Redesigning a minibinder for a Streptomyces DsbA family protein

The target is a DsbA family protein from an unclassified Streptomyces.

Target sequence: MSDSSSAAPVVLDVWCDLQCPDCHRALTDVHALRARYGDRIDVRLRHFPLEKNRHAYAAAQAAEEAVAQGSGRPYIEAVLARTADLAGGGEKLLVEVARELDLDAEEFDTALIDGRHMLIVDADQAEGKAIGVTGTPTYVIGGERLDGGKSQEGLRERIEEIADRLLAEQG

Starting binder: SLVEILSKLSASELADVYEEALEKIKKVAKDKAERKRMVKAAQEIYFKAKARREGRPYTSIYLQ

All structures and binding effects here are computed predictions, not measurements.

1. The first candidate combines K50H and Q64S. The binder's Lys50, on helix 3, forms a salt bridge with target Asp122, while its terminal Gln64 grazes target Ala58 and Glu91. In silico, the pair should sharply lower affinity. No reliable binding pose emerges. Histidine, shorter and mostly neutral, may fail to preserve the bridge, but the replacements are not separated. The starting design remains the incumbent.

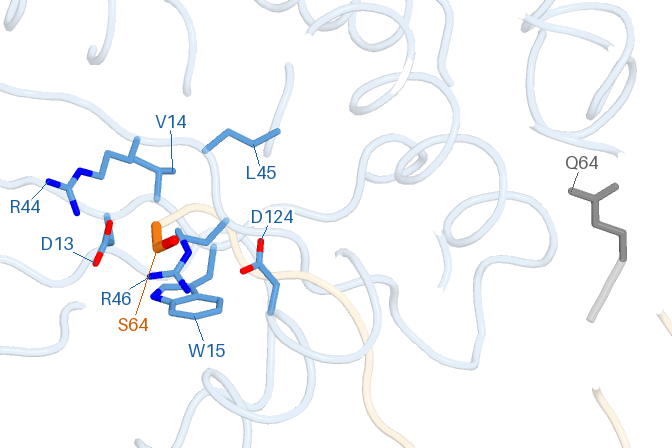
Q64S laid onto the incumbent's pose near target Trp15, Arg44 and Arg46, with the old side chain gray, the new one orange and target residues blue. Each close-up shows one of several predicted models, with close polar atoms joined by dashes; a bond that most other predictions lack is treated as absent in the text.

2. V39L enlarges a helix 3 valine that rests against target Asp114. When it is applied, predicted binding weakens greatly, and the incumbent stays. The binder's placement becomes uncertain, suggesting that leucine fits this spot poorly.

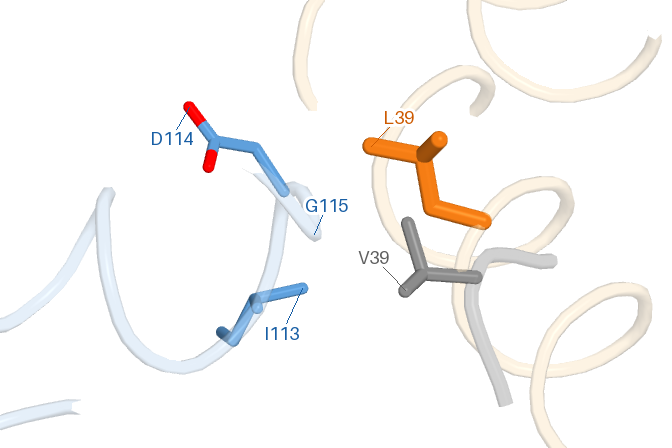
V39L beside target Ile113, Asp114 and Gly115.

3. I61S replaces an isoleucine in the binder's tail that lies against target Glu51 and Arg54. The predicted binding call is essentially unchanged, so it is not kept. Serine still touches Glu51 and hydrogen-bonds to its backbone, perhaps offsetting the lost packing.

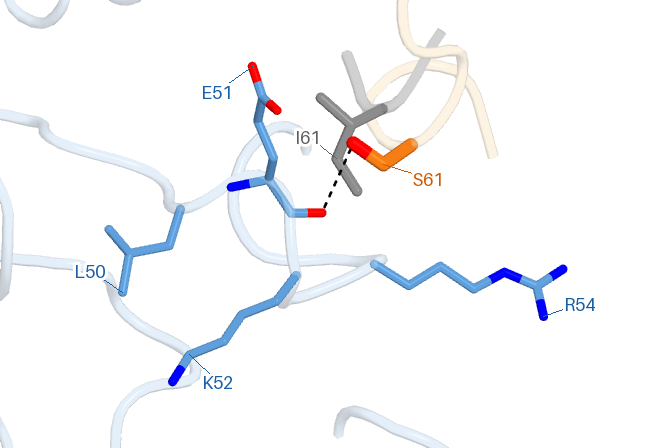
I61S near target Glu51 and Arg54.

4. Y46R comes with T59Y. On helix 3, binder Tyr46 covers target Met118, Leu119 and Asp122, hydrogen-bonding to the last; the tail's Thr59 brushes target Glu51. In silico, affinity should fall steeply, and both are dropped. No dependable pose results. Arginine could complement Asp122 in charge, but may be a poor substitute for a ring over hydrophobic side chains. T59Y could also contribute.

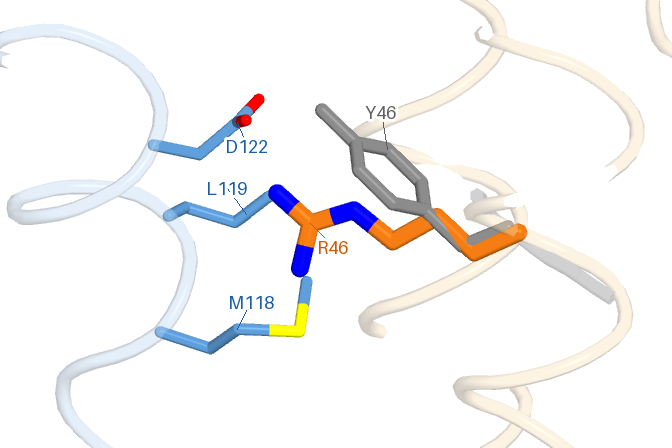
Y46R laid onto the incumbent's pose, with target Met118, Leu119 and Asp122.

5. Y18F and Y62F each remove a hydroxyl. Binder Tyr18, on helix 2, contacts target Met118 and Leu119, and the tail's Tyr62 contacts target Tyr57 and Gln125. With both applied, modelled binding persists about unchanged, and the incumbent stands. Phe18 keeps its partners, suggesting that the ring does the packing. Phe62 has no lasting contact, and binder Ile61 trades target Glu51 for Tyr57.

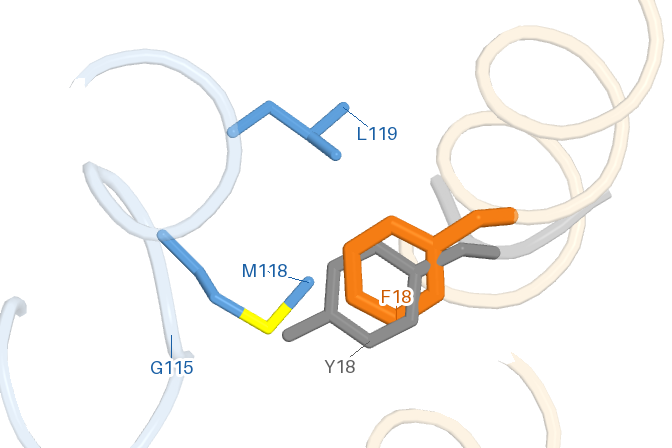
Y18F near target Gly115, Met118 and Leu119.

6. Y62S removes the tail ring that meets target Tyr57 and Gln125. Binding is predicted to be weaker than the incumbent's, so it is set aside. The pose is unresolved. Since phenylalanine is tolerated here, the ring probably matters more than the hydroxyl.

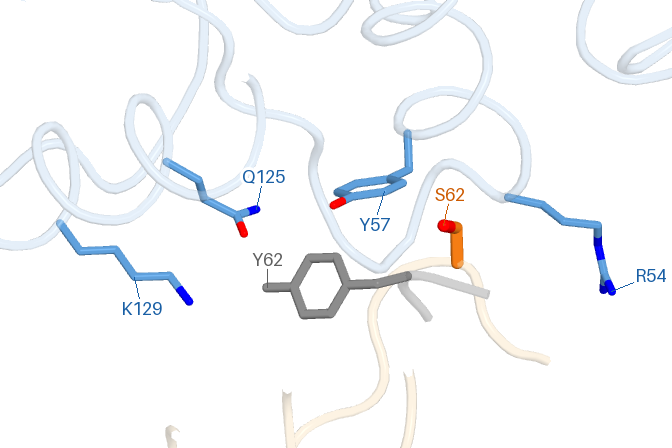
Y62S near target Tyr57 and Gln125.

7. Y46F removes the hydroxyl bonded to target Asp122, while I61V shortens the tail residue touching target Glu51 and Arg54. In silico, the pair should lower affinity greatly, and neither is retained. The binder cannot be placed reliably. Position 61 tolerates serine, so suspicion falls on the missing hydrogen bond, though Y46F is not tested alone.

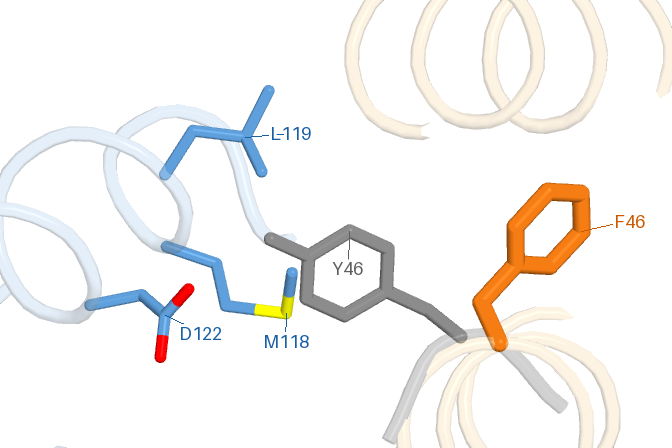
Y46F laid onto the incumbent's pose, with target Met118, Leu119 and Asp122.

8. V39A and I61V trim the binder's side chains against target Asp114 and against target Glu51 and Arg54, respectively. When they are applied, binding is expected to weaken, leaving the incumbent in place. Ala39 still meets Asp114, but Val61 scarcely reaches its partners. Thinner packing at either position could be responsible.

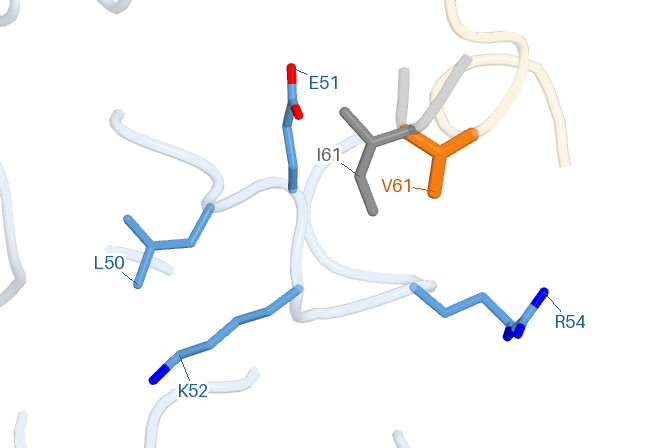
I61V near target Glu51 and Arg54.

9. T59R puts a positive charge where the tail only skims target Glu51. The computed call is level with the incumbent, which stays. Arg59 forms a salt bridge with Glu51, while binder Ile61 leaves that residue for target Tyr57. A bridge from a flexible loop may barely repay the cost of ordering and desolvating it.

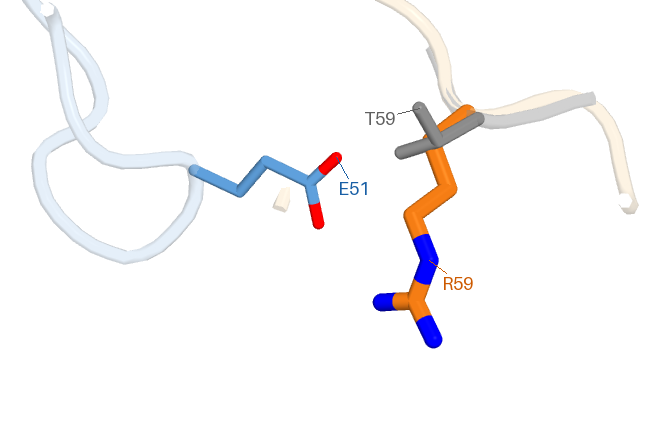
T59R beside target Glu51.

10. A15I enlarges a helix 2 alanine facing target Leu119, and F47L replaces a helix 3 ring lying on target Tyr57 and Met118. In silico, affinity should drop sharply, so both are discarded. No trustworthy pose is found. Crowding at position 15 and lost aromatic packing at 47 are both plausible causes.

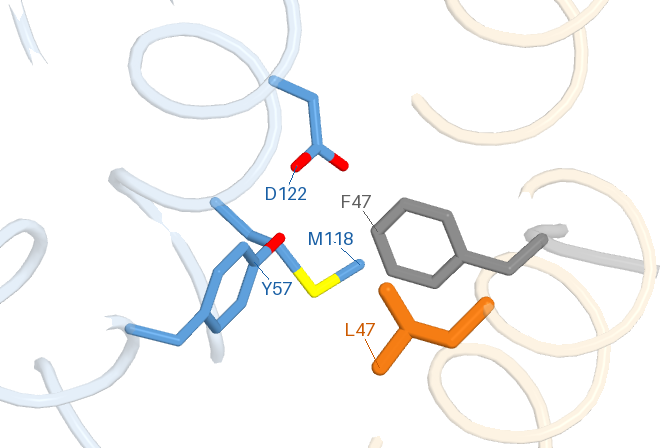
F47L near target Tyr57, Met118 and Asp122.

11. K36R exchanges a helix 3 lysine that leans on target Ile113. When it is applied, predicted binding strengthens, and this candidate becomes the incumbent. Arg36 keeps the Ile113 contact and adds a salt bridge to target Glu91, probably through its longer reach and broad guanidinium group. Binder Tyr18 also gains a hydrogen bond to the backbone of target Gly115. In the tail, Ile61 leaves target Glu51 and takes over from Tyr62 on target Tyr57.

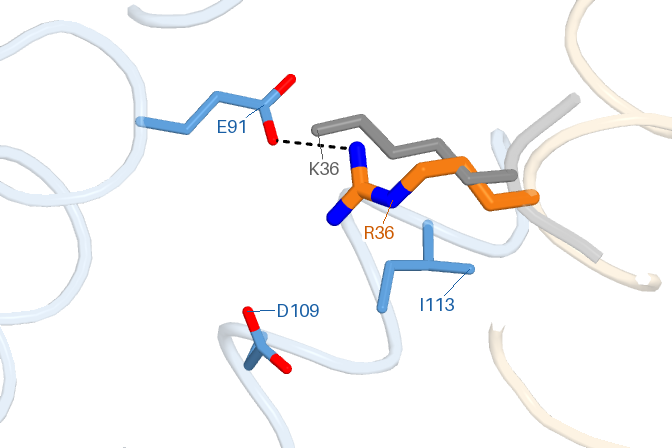
K36R near target Glu91, Asp109 and Ile113.

12. A15L and E19Y enlarge two helix 2 residues that touch target Leu119. The prediction is much weaker binding than the incumbent's, and both are rejected. Yet new contacts appear: Leu15 reaches target Met118, and Tyr19 hydrogen-bonds to the target backbone at Gly115, Arg116, Met118 and Leu119. The pose shifts, however. Binder Tyr18 leaves Leu119 and swaps its Gly115 bond for one to target Asp114, while binder Arg35 loses target Ile113. The added bulk may push the helices out of a better fit.

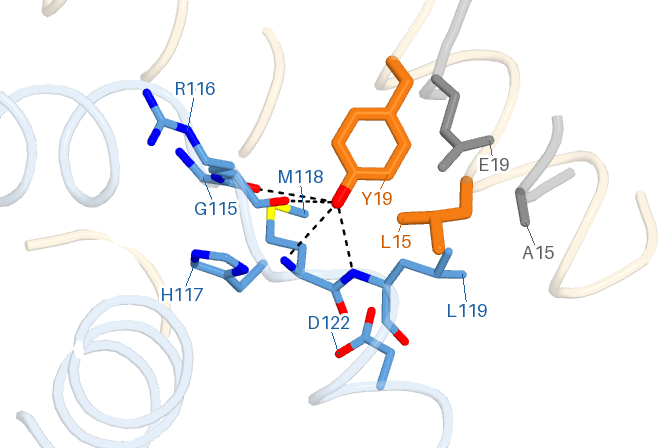
E19Y and A15L near target Gly115, Arg116, Met118 and Leu119.

13. Y62T replaces the tail tyrosine, which now has no persistent target contact. In silico, it should lower affinity, and the incumbent holds. Thr62 touches target Tyr57, but binder Ile61 loses that contact. An aromatic residue at 62 may help indirectly by shaping the tail.

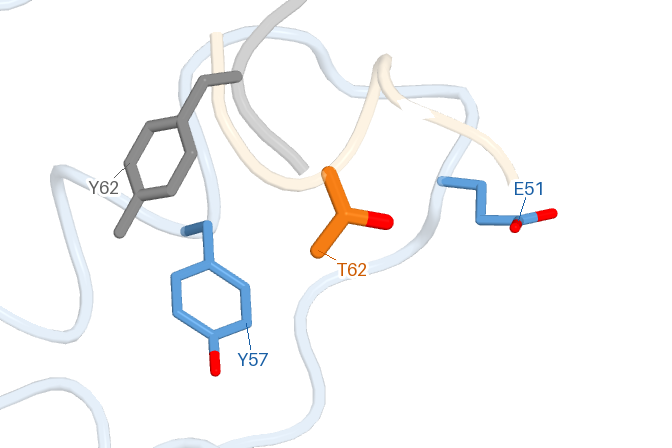
Y62T near target Glu51 and Tyr57, with the old binder laid onto the new pose.

14. L22R is paired with Y62F. Binder Leu22, on helix 2, just reaches target Asp114 and Gly115, while binder Tyr62 lacks a stable partner. With both applied, modelled binding strengthens, and both carry forward. Arg22 lies against those two target residues and hydrogen-bonds to the Asp114 backbone; Phe62 stays unengaged. A long, positive hydrogen-bond donor plausibly suits this acidic patch, although L22R is not tested alone.

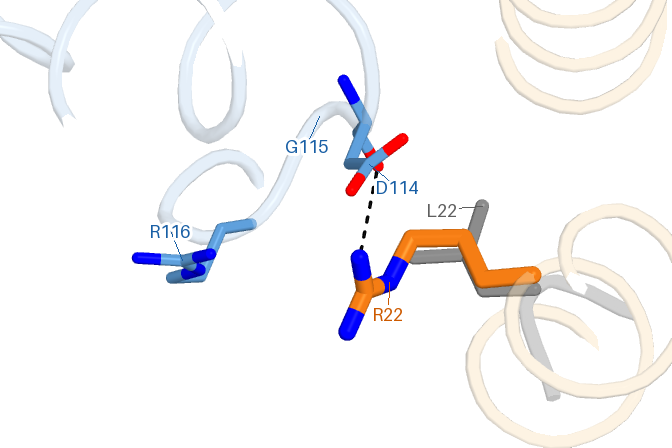
L22R beside target Asp114, Gly115 and Arg116.

15. K50Y accompanies Q64S. Binder Lys50 bridges to target Asp122, and binder Gln64 now brushes target Glu51 and Arg54. Predicted binding falls far below the incumbent's, so neither is adopted. The pose is again uncertain. Histidine and tyrosine both lack lysine's dependable positive charge, which points to the salt bridge, but both candidates also contain Q64S.

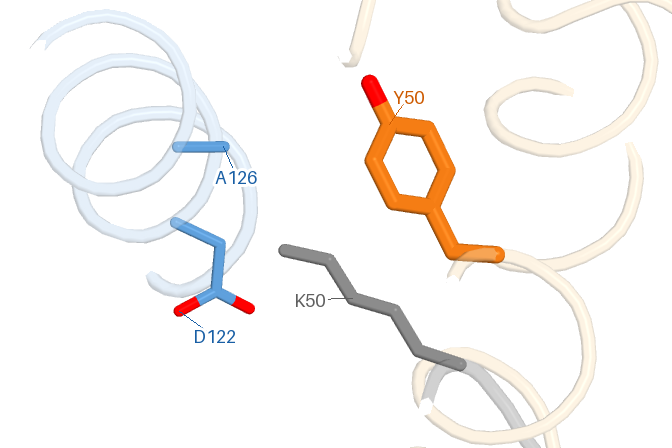
K50Y near target Asp122 and Ala126.

16. R56E and L63A change two tail residues, neither in sustained contact with the target. In silico, they should raise affinity, and both join the incumbent. Ala63 now packs against target Arg54, perhaps because a smaller side chain lets the tail approach. Glu56 finds no regular partner. Arg56 lies near target Lys129 in the starting design, so charge reversal might ease repulsion, but neither replacement can be credited alone.

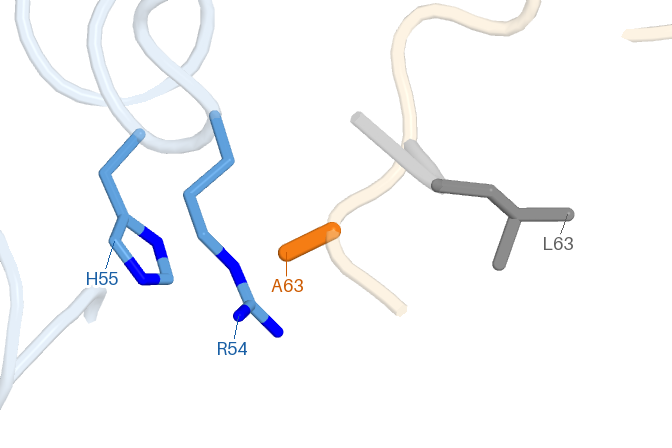
L63A near target Arg54 and His55, with the old binder laid onto the new pose.

17. R52L alters a helix 3 residue with no consistent target contact, and I61K replaces the tail isoleucine on target Tyr57. When they are applied, binding is expected to remain much the same, so the incumbent stays. Leu52 is also unengaged. Lys61 keeps Tyr57 and hydrogen-bonds to target Gln125, and binder Phe62 reaches Tyr57 too. The contacts do not explain the lack of gain.

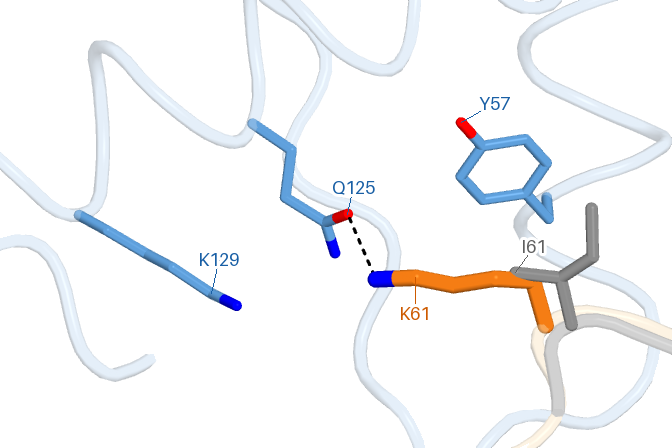
I61K near target Tyr57, Gln125 and Lys129.

18. Q43E comes with Q64N. Binder Gln43, on helix 3, sits against target Met118, and binder Gln64 now makes a backbone hydrogen bond with target Arg54. The computed call is greatly weakened binding, and both are dropped. Glu43 still touches Met118, while Asn64 only grazes Arg54. Partly burying a negative charge against an acidic target may be costly, as may losing the terminal bond.

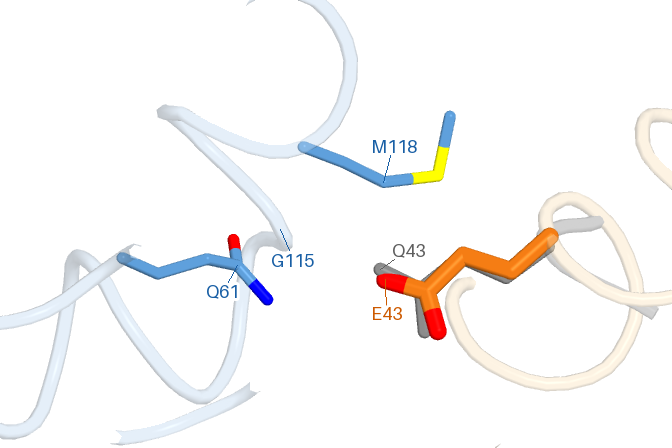
Q43E near target Gln61, Gly115 and Met118.

The best design carries L22R, K36R, R56E, Y62F and L63A. It has a confidently modelled interface and is predicted to bind far better than the start.

Final binder: SLVEILSKLSASELADVYEEAREKIKKVAKDKAERRRMVKAAQEIYFKAKARREGEPYTSIFAQ

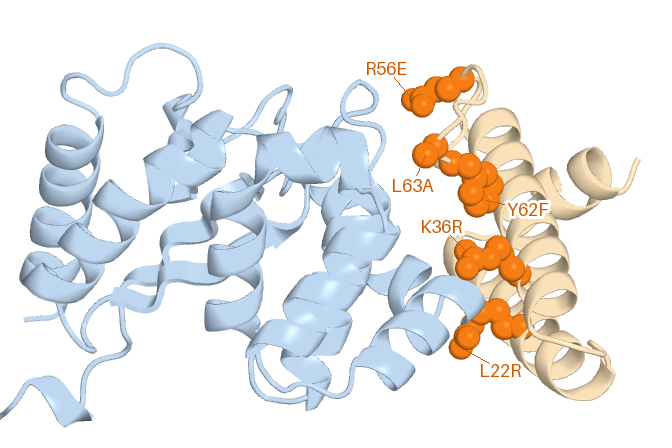
The final complex, with the target pale blue, the binder pale orange and side chains that differ from the start as orange spheres.

The predictions favor a binder that covers target Met118 and Leu119 and meets the surrounding acids with positive side chains. Binder Tyr18, Tyr46 and Phe47 supply the aromatic cover, flanked by small Ala15, Glu19 and neutral Gln43, and both tyrosines add hydrogen bonds. Binder Lys32, Arg35, Arg36 and Lys50 pair with target Asp109, Asp114, Glu91 and Asp122, respectively, while binder Arg22 reaches the Asp114 backbone. Valine appears the best fit of those tried at binder position 39. The tail is more forgiving at 59 and 61, but favors an aromatic ring at 62.

The predictions argue against leucine at binder position 39 and small polar residues at 62. On the less direct evidence of paired replacements, they also discourage added bulk at 15 and 19, an acid at 43, and replacing Tyr46, Phe47 or Lys50. New contacts seem most useful when they leave the existing helix packing intact.